Client: How does a binder cover an exposed hydrophobic patch on a β-sheet when an aspartate and polar loops lie at its rim? My target is a fimbria/pilus outer membrane usher protein from an unclassified Providencia.

Target sequence: MAHLLFTRGGGAIPSRYLGDTFAIVEAEGGEGASISSWSNIVLNKHGQAVVPSLMPYQYNTLYLDSQNMSSDVEIDNNMAKVAPYAGTAVLVKFNTQKGINISYRILLQDKSAIPFGSDVYDSSNNKIGLVGQGGLVHFISQSDSGTIFIKWGDKENQRCKLDYSISNKNTVFDSICYFY

Starting minibinder, 74 residues: SRRMRLIVKRPLGEDNSRFTIEYESDDPDDPPPDLEARVPGVRVLSQDDNRLEAIVPRSRRIEAAEAALELFND

The two are predicted to dock like this:
């Protein structure tokens, strides 16, 4: 907690110059997260907070504790380092992603089972999961609606799609996957 | 809803700092927030729909930054 005094033109600069350096922290969707520093500073409803008393001209390490954030929000990392100029404010941004957990128990339109281990893709052709026992599929989406594609071969009878739209969290939905 | 960015440049002297607040407005008919009313000793030099320039006493920098987050992010 020591503040450095700098001499400037034959006089000491008051140590409050050194204590006036602060960060603005931003984590989108991070309401309720806290900064583990000298005090628990909690991000507001916009995912922002003021972190006072940074040390100028050296790295300050800020830790984001995500324990009290929404379960739908994931952070890419929980640590940031910043080395500000004295008396300035710096922006420290923690990257976040919305992650909605979606679960379906799926049959094909002919009521047959989808092969265990079939690949699940999103509309951007990213692999997002696998078909489990009993046709159970768990995946993460940034939206509460969309389309998934399930593939176990290259033929038309070896691929299907499901349009999903969820209204309730923490529910395993039953649905039909349609050949396309 | 509004998004804002606060810029605090090097002090102009021993007792004051210059704040620049860049912000977005979702409703151009809303009156701009009044930082002077919220934080004693702040002097707004200019303000338009997207930008505020102010002189902030150094002893009130944290208070003014917190007020800006409340006022310019609705």
């Amino acid at each position: 907690m020591a503040h450095l005094l700098f001499t400037r033109g034959g006089g000491a600069i008051p140590s409050r110059y050194l204590g006036d350096t602060f960060a603005i922290v931003e984590a989108e969707g991070g309401e309720g997260a806290s900064i583990s520093s000298w005090s628990n500073i909690v991000l507001n409803k916009h995912g922002q907070a003021v972190v006072p008393s940074l040390m100028p001209y050296q790295y300050n390490t800020l830790y984001l504790d995500s324990q009290n954030m929404s379960s739908d929000v994931e952070i890419d990392n929980n640590m940031a380092k910043v080395a500000p100029y004295a008396g300035t404010a710096v922006l420290v941004k923690f990257n976040t992603q919305k992650g909605i957990n979606i679960s379906y128990r799926i049959l094909l339109q002919d009521k047959s089972a989808i092969p265990f281990g079939s690949d699940v893709y999103d509309s951007s052709n990213n692999k997002i999961g696998l078909v489990g026992q009993g046709g159970l599929v768990h995946f993460i989406s940034q939206s509460d609606s969309g389309t998934i594609f399930i593939k176990w071969g290259d033929k038309e009878n070896q691929r299907c799609k499901l349009d999903y739209s969820i209204s309730n969290k923490n529910t395993v939905f039953d649905s039909i996957c349609y050949f396309y | 809803s509004r998004r804002m960015r606060l810029i605090v440049k090097r002090p102009l002297g021993e007792d004051n700092s210059r704040f620049t607040i860049e912000y977005e407005s979702d409703d151009p008919d809303d009156p701009p927030p009044d930082l002077e009313a919220r934080v004693p000793g702040v002097r707004v030099l200019s303000q338009d729909d997207n930008r505020l320039e102010a002189i902030v006493p150094r002893s009130r920098r944290i208070e003014a930054a917190e007020a800006a987050l409340e006022l310019f992010n609705d």

Consultant: Every structure and binding outcome here is a computational prediction, not a measurement. Initially, the binder's first strand and its helix cover target F22, I24 and V50, while binder R58 and R61 form salt bridges with target D20.

Client: What does R61I do in the helix?

Consultant: Besides its salt bridge, R61 hydrogen-bonds to the backbone of target D20 and G87. The substitution is predicted to be deleterious, so arginine stays. No reliable binding pose emerges, perhaps because isoleucine cannot satisfy those polar groups.

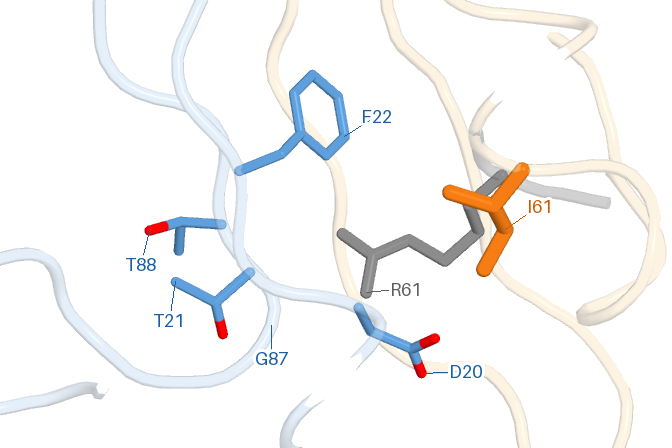
R61I beside target D20, F22 and G87, with the old side chain gray, the new one orange and target residues blue. Dashes in these pictures mark polar contacts in a single prediction; the text goes by what most predictions agree on, which may be fewer bonds.

Client: And L6F, on the first strand?

Consultant: L6 rests against target F22 and I24. With phenylalanine the modelled interaction gets weaker, and leucine is kept. The binder's placement becomes uncertain; the rigid ring may fit poorly here.

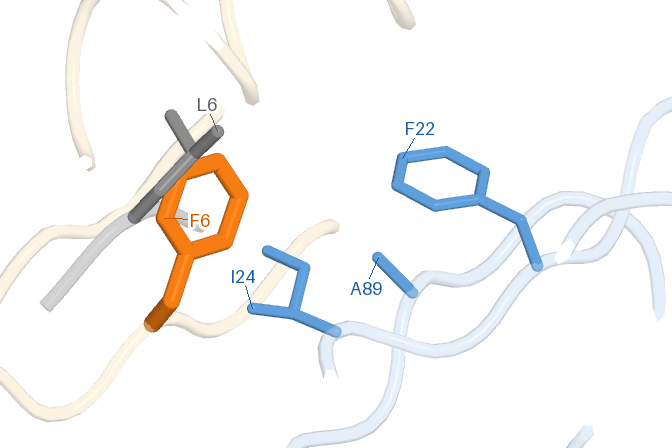
L6F near target F22, I24 and A89.

Client: What about R10M+D15E+R58G?

Consultant: R10 grazes target Y57, A86 and T88, and D15 grazes target Y17. R58 contacts target Y17 and D20, close to the target's similarly charged R16. The combination is predicted to be neutral and is not adopted. The binder docks differently, with M10 pairing backbones with target L4 and touching target F6, while E15 and G58 have no lasting partners. The new contacts may offset those lost.

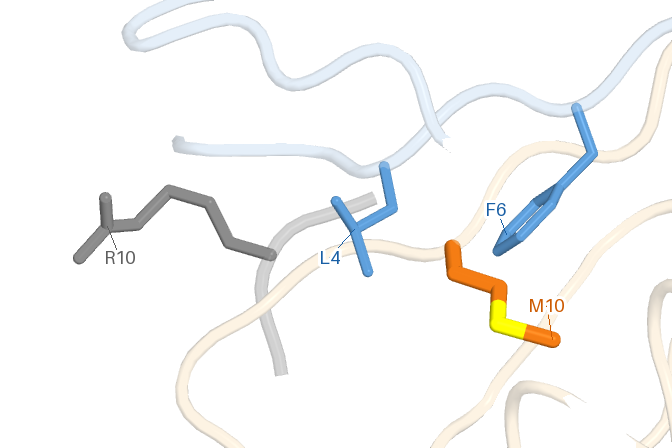
R10M by target L4 and F6, with the old binder superimposed on the new pose.

Client: How does V8S+E14D fare?

Consultant: Strand residue V8 lies against target F22, T88 and A89, and loop residue E14 makes a backbone hydrogen bond with target Y17. The modelled interaction gets stronger, making this the best design so far. S8 only brushes target A89 and D14 disengages, but the pose shifts: binder I7 reaches target I24, binder L6 leaves target F22, and binder K9 gains a salt bridge and hydrogen bond to target D20. This repositioning may explain the gain, though neither substitution is isolated.

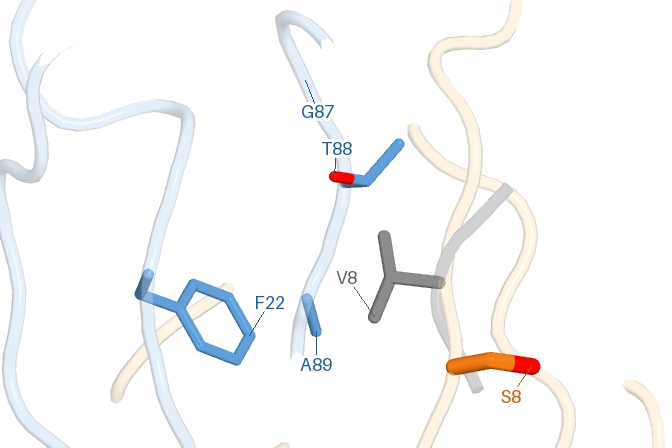
V8S near target F22, T88 and A89.

Client: What happens with K9Q on that design?

Consultant: K9 pairs with target D20, hydrogen-bonds to the target backbone at D20 and G87, and lies along target F22, T88 and A89. The change is predicted to be deleterious, so lysine stays. Glutamine keeps those hydrogen bonds and adds one to the backbone of target T88, but losing the salt bridge apparently costs more in this setting.

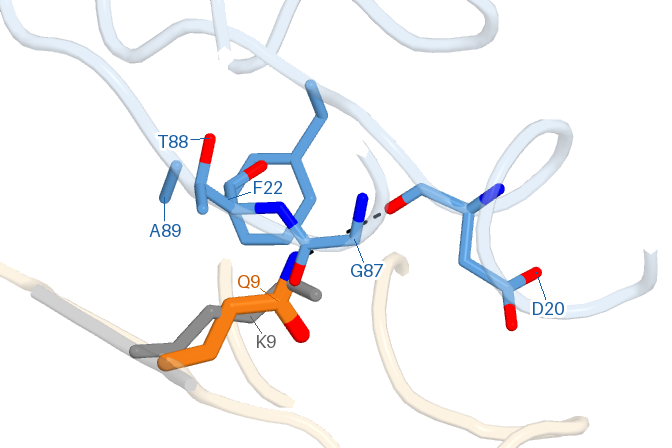
K9Q among target D20, F22, G87 and T88.

Client: And L6R+I7K+R58M?

Consultant: L6 skims target L91, I7 touches target I24, and R58 engages target D20, Y17 and the R16 backbone. The modelled interaction gets much weaker, and the mutant is dropped. No convincing complex forms. Charges beside the hydrophobic patch and the lost salt bridge could both contribute.

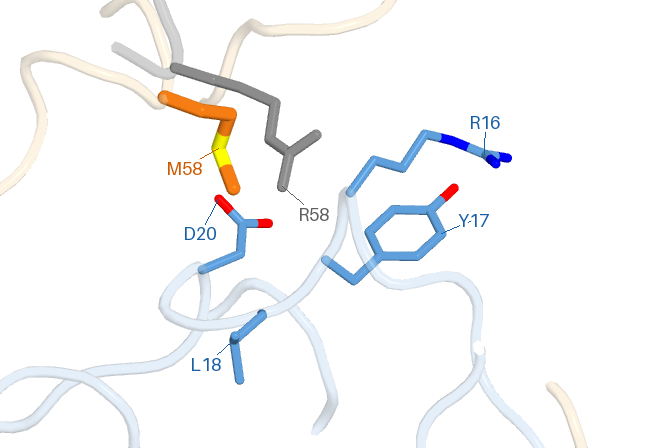
R58M overlaid on the earlier pose, near target R16, Y17 and D20.

Client: What does K9L do?

Consultant: K9 ties the strand to target D20 and G87. Leucine is predicted to be strongly deleterious and is rejected. The pose is unresolved, probably because leucine offers neither lysine's charge nor the hydrogen-bond donors that glutamine retains.

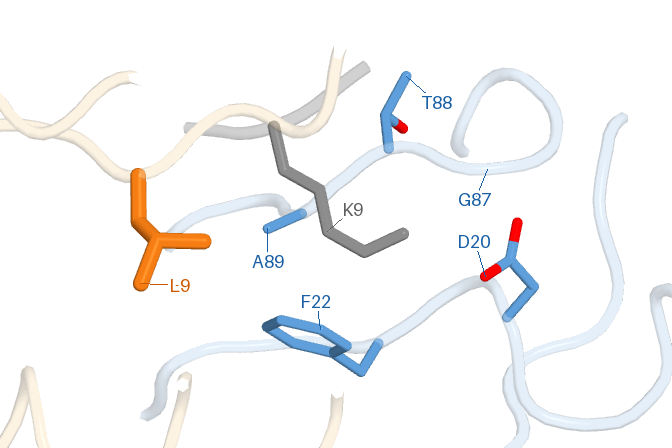
K9L overlaid on the earlier pose, near target D20, F22 and G87.

Client: How about M4Q+D14L?

Consultant: Strand residue M4 only grazes target Q48, and D14 has no regular partner. The modelled interaction gets weaker, so neither is kept. The binder has no dependable placement, which such sparse contacts do not explain.

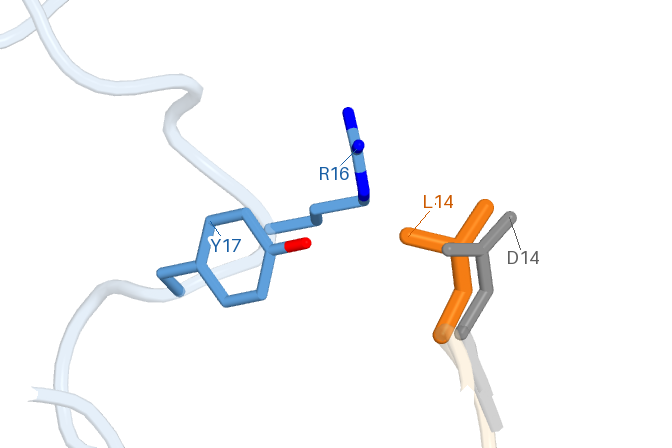
D14L overlaid on the earlier pose, near target R16 and Y17.

Client: And R61S?

Consultant: R61 now hydrogen-bonds to the backbone of target L18 and G19 and pairs with target D20. Serine is predicted to be beneficial, and this becomes the best design so far. Binder S61 and S17 both hydrogen-bond to target D20, and binder K9 settles against it. A small polar residue may let neighbors approach the aspartate while supplying a hydrogen bond that isoleucine cannot.

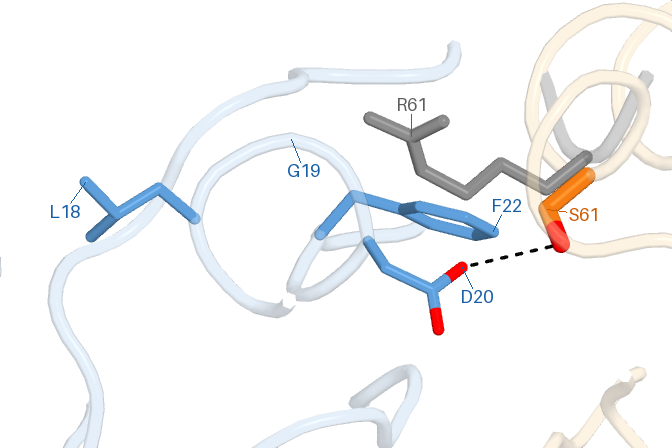
R61S beside target L18, G19 and D20.

Client: What comes of E66Q?

Consultant: Helix residue E66 leans on target V50. The modelled interaction is essentially unchanged, so glutamate stays. Glutamine makes the same contact, suggesting that the charge matters little.

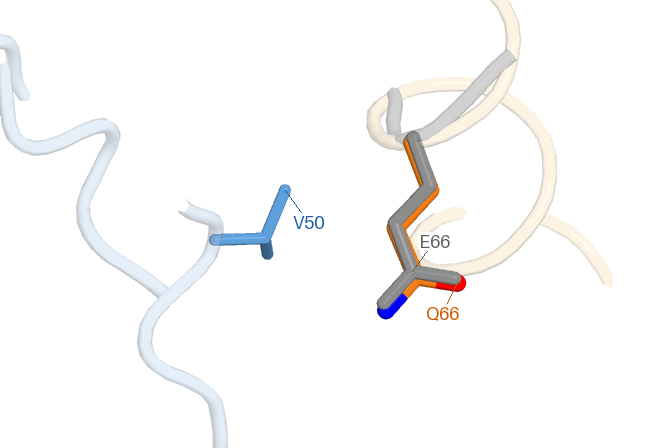
E66Q next to target V50.

Client: What about A65I+N73S?

Consultant: A65 in the helix touches target F22, while N73 in the terminal loop hydrogen-bonds to target H46 and Q48. The pair is predicted to be strongly deleterious and is discarded. I65 reaches target F22, I24 and V50, but the pose shifts: binder S17 and S61 release target D20, and binder I62 leaves target P52. S73 also lacks the backbone hydrogen bond with target H46. Added bulk may displace the helix, though either substitution could be responsible.

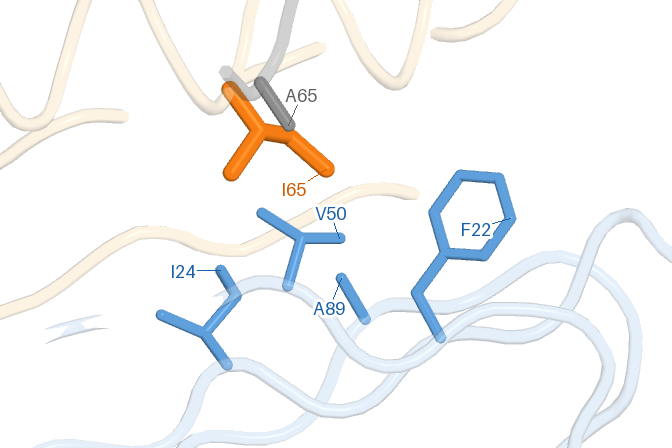
A65I near target F22, I24 and V50.

Client: And L69E?

Consultant: L69, late in the helix, covers target Q48 and A49. Glutamate makes the modelled interaction much weaker, so leucine remains. No clear pose survives, plausibly because burying a carboxylate there is costly.

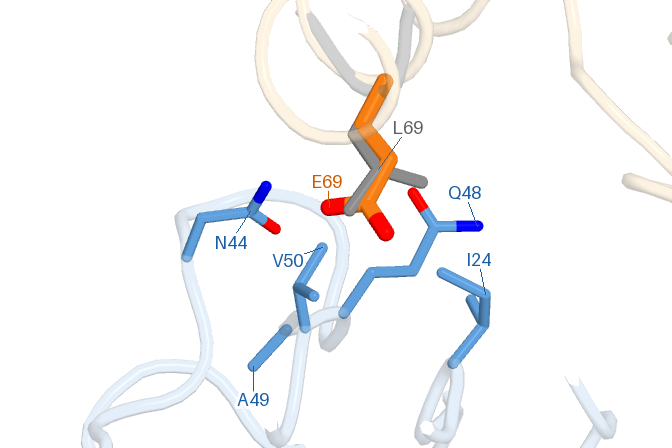
L69E overlaid on the earlier pose, near target Q48, A49 and V50.

Client: How does K9L+S17V+N73S fare?

Consultant: K9 and second-strand S17 both bond to target D20, and N73 holds target H46 and Q48. This mutant is predicted to be strongly deleterious and is set aside. Its docking is uncertain, possibly because the aspartate loses polar partners.

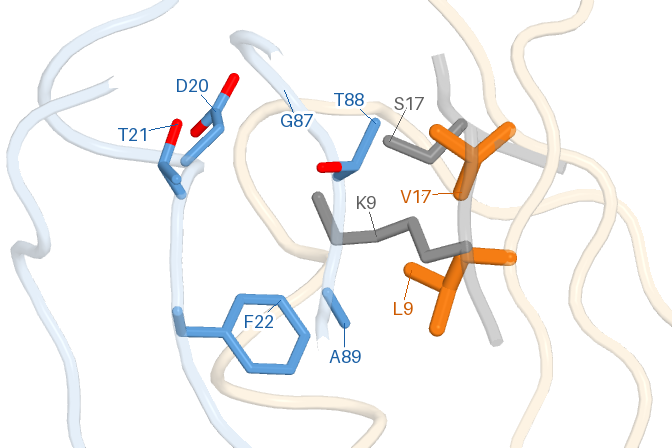
K9L and S17V near target D20, F22 and G87.

Client: What of K9E+F19N?

Consultant: K9 pairs with target D20, while F19 on the second strand brushes target F22. The modelled interaction gets far weaker, and both are dropped. There is no trustworthy pose; glutamate probably repels the aspartate, although F19N may contribute.

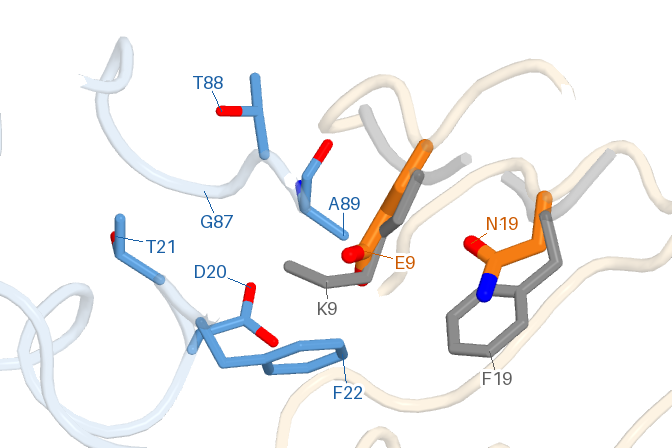
K9E+F19N overlaid on the earlier pose, near target D20 and F22.

Client: And I7V+K9E?

Consultant: I7 sits against target I24, and K9 bonds to target D20 and G87. The pair is predicted to be strongly deleterious and is not kept. Again the complex is unresolved. Two such results point toward K9E, without excluding a cost from shortening I7.

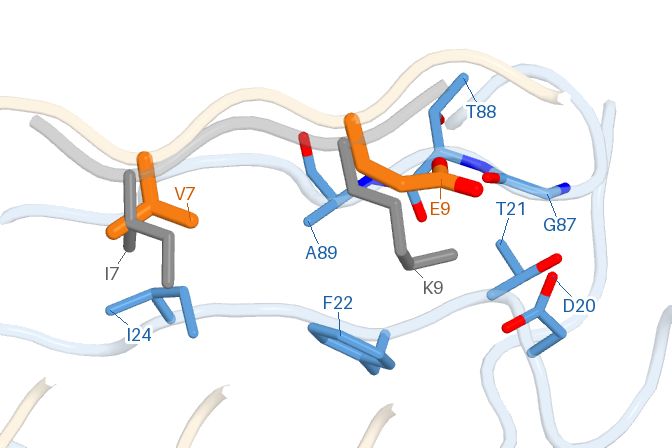
I7V+K9E overlaid on the earlier pose, near target D20, F22 and I24.

Client: What about K9Q+D14E+I21V?

Consultant: K9 holds target D20 and G87, D14 now forms a salt bridge with target R16, and second-strand I21 makes no lasting target contact. The modelled interaction gets much stronger, and all three are kept. Q9 retains the hydrogen bonds to the target backbone at D20 and G87, while E14 and V21 have no consistent target partners. Binder L6, I7 and L69 gain contacts with target L91, F22 and V50 respectively, as binder S17 and S61 release target D20.

Better hydrophobic packing may outweigh the lost polar bonds. Since K9Q alone is predicted to be deleterious in an earlier design, its effect may depend on its surroundings, and no single substitution earns the credit.

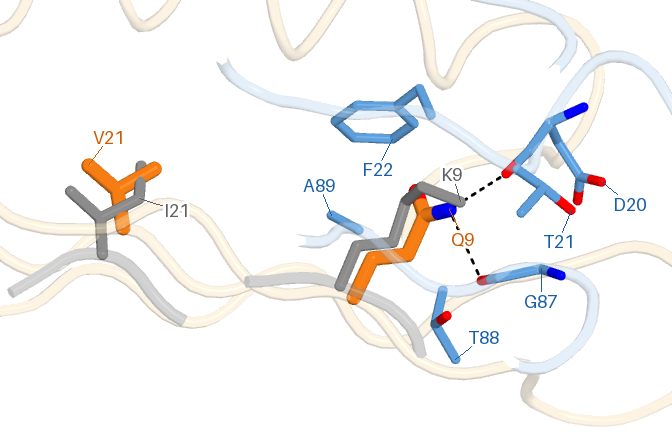
K9Q and I21V with target D20, F22 and G87.

Client: Which design is best overall?

Consultant: That last mutant, which amounts to V8S+K9Q+I21V+R61S, since position 14 returns to glutamate. Its interface is confidently modelled, and its predicted interaction is far stronger than the starting design's.

Final sequence: SRRMRLISQRPLGEDNSRFTVEYESDDPDDPPPDLEARVPGVRVLSQDDNRLEAIVPRSRSIEAAEAALELFND

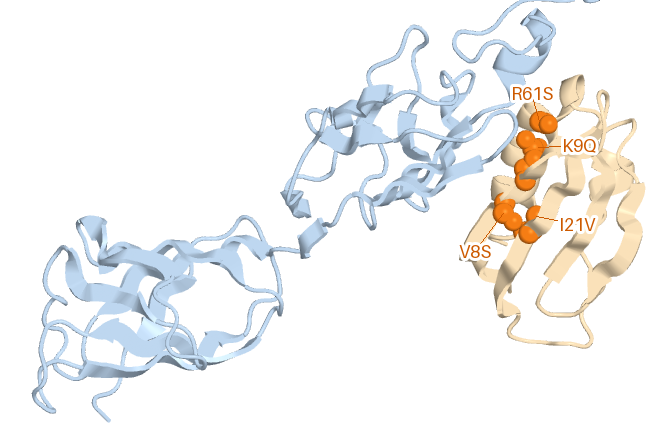
The final complex, with the target pale blue, the binder pale orange and side chains that differ from the start as orange spheres.

Client: So what does this target want from a binder?

Consultant: The predictions favor a closely fitted hydrophobic center. Binder I7, I62, A65 and L69 cover target F22, I24, A49, V50 and P52, with binder L6 reaching target L91. Position 66 accepts glutamate or glutamine.

At the rim, they favor a hydrogen-bond donor at binder position 9, lysine or glutamine depending on context, facing the target backbone at D20 and G87. Binder R58 supplies a salt bridge to target D20, and binder N73 bonds to target H46 and Q48. Serine suits position 61 and possibly position 8.

They disfavor leucine or glutamate at binder position 9, isoleucine at 61, glutamate at 69 and, in the starting pose, phenylalanine at 6. Positive charges at 6 and 7 and extra bulk at 65 also look risky, though that evidence comes only from combined substitutions.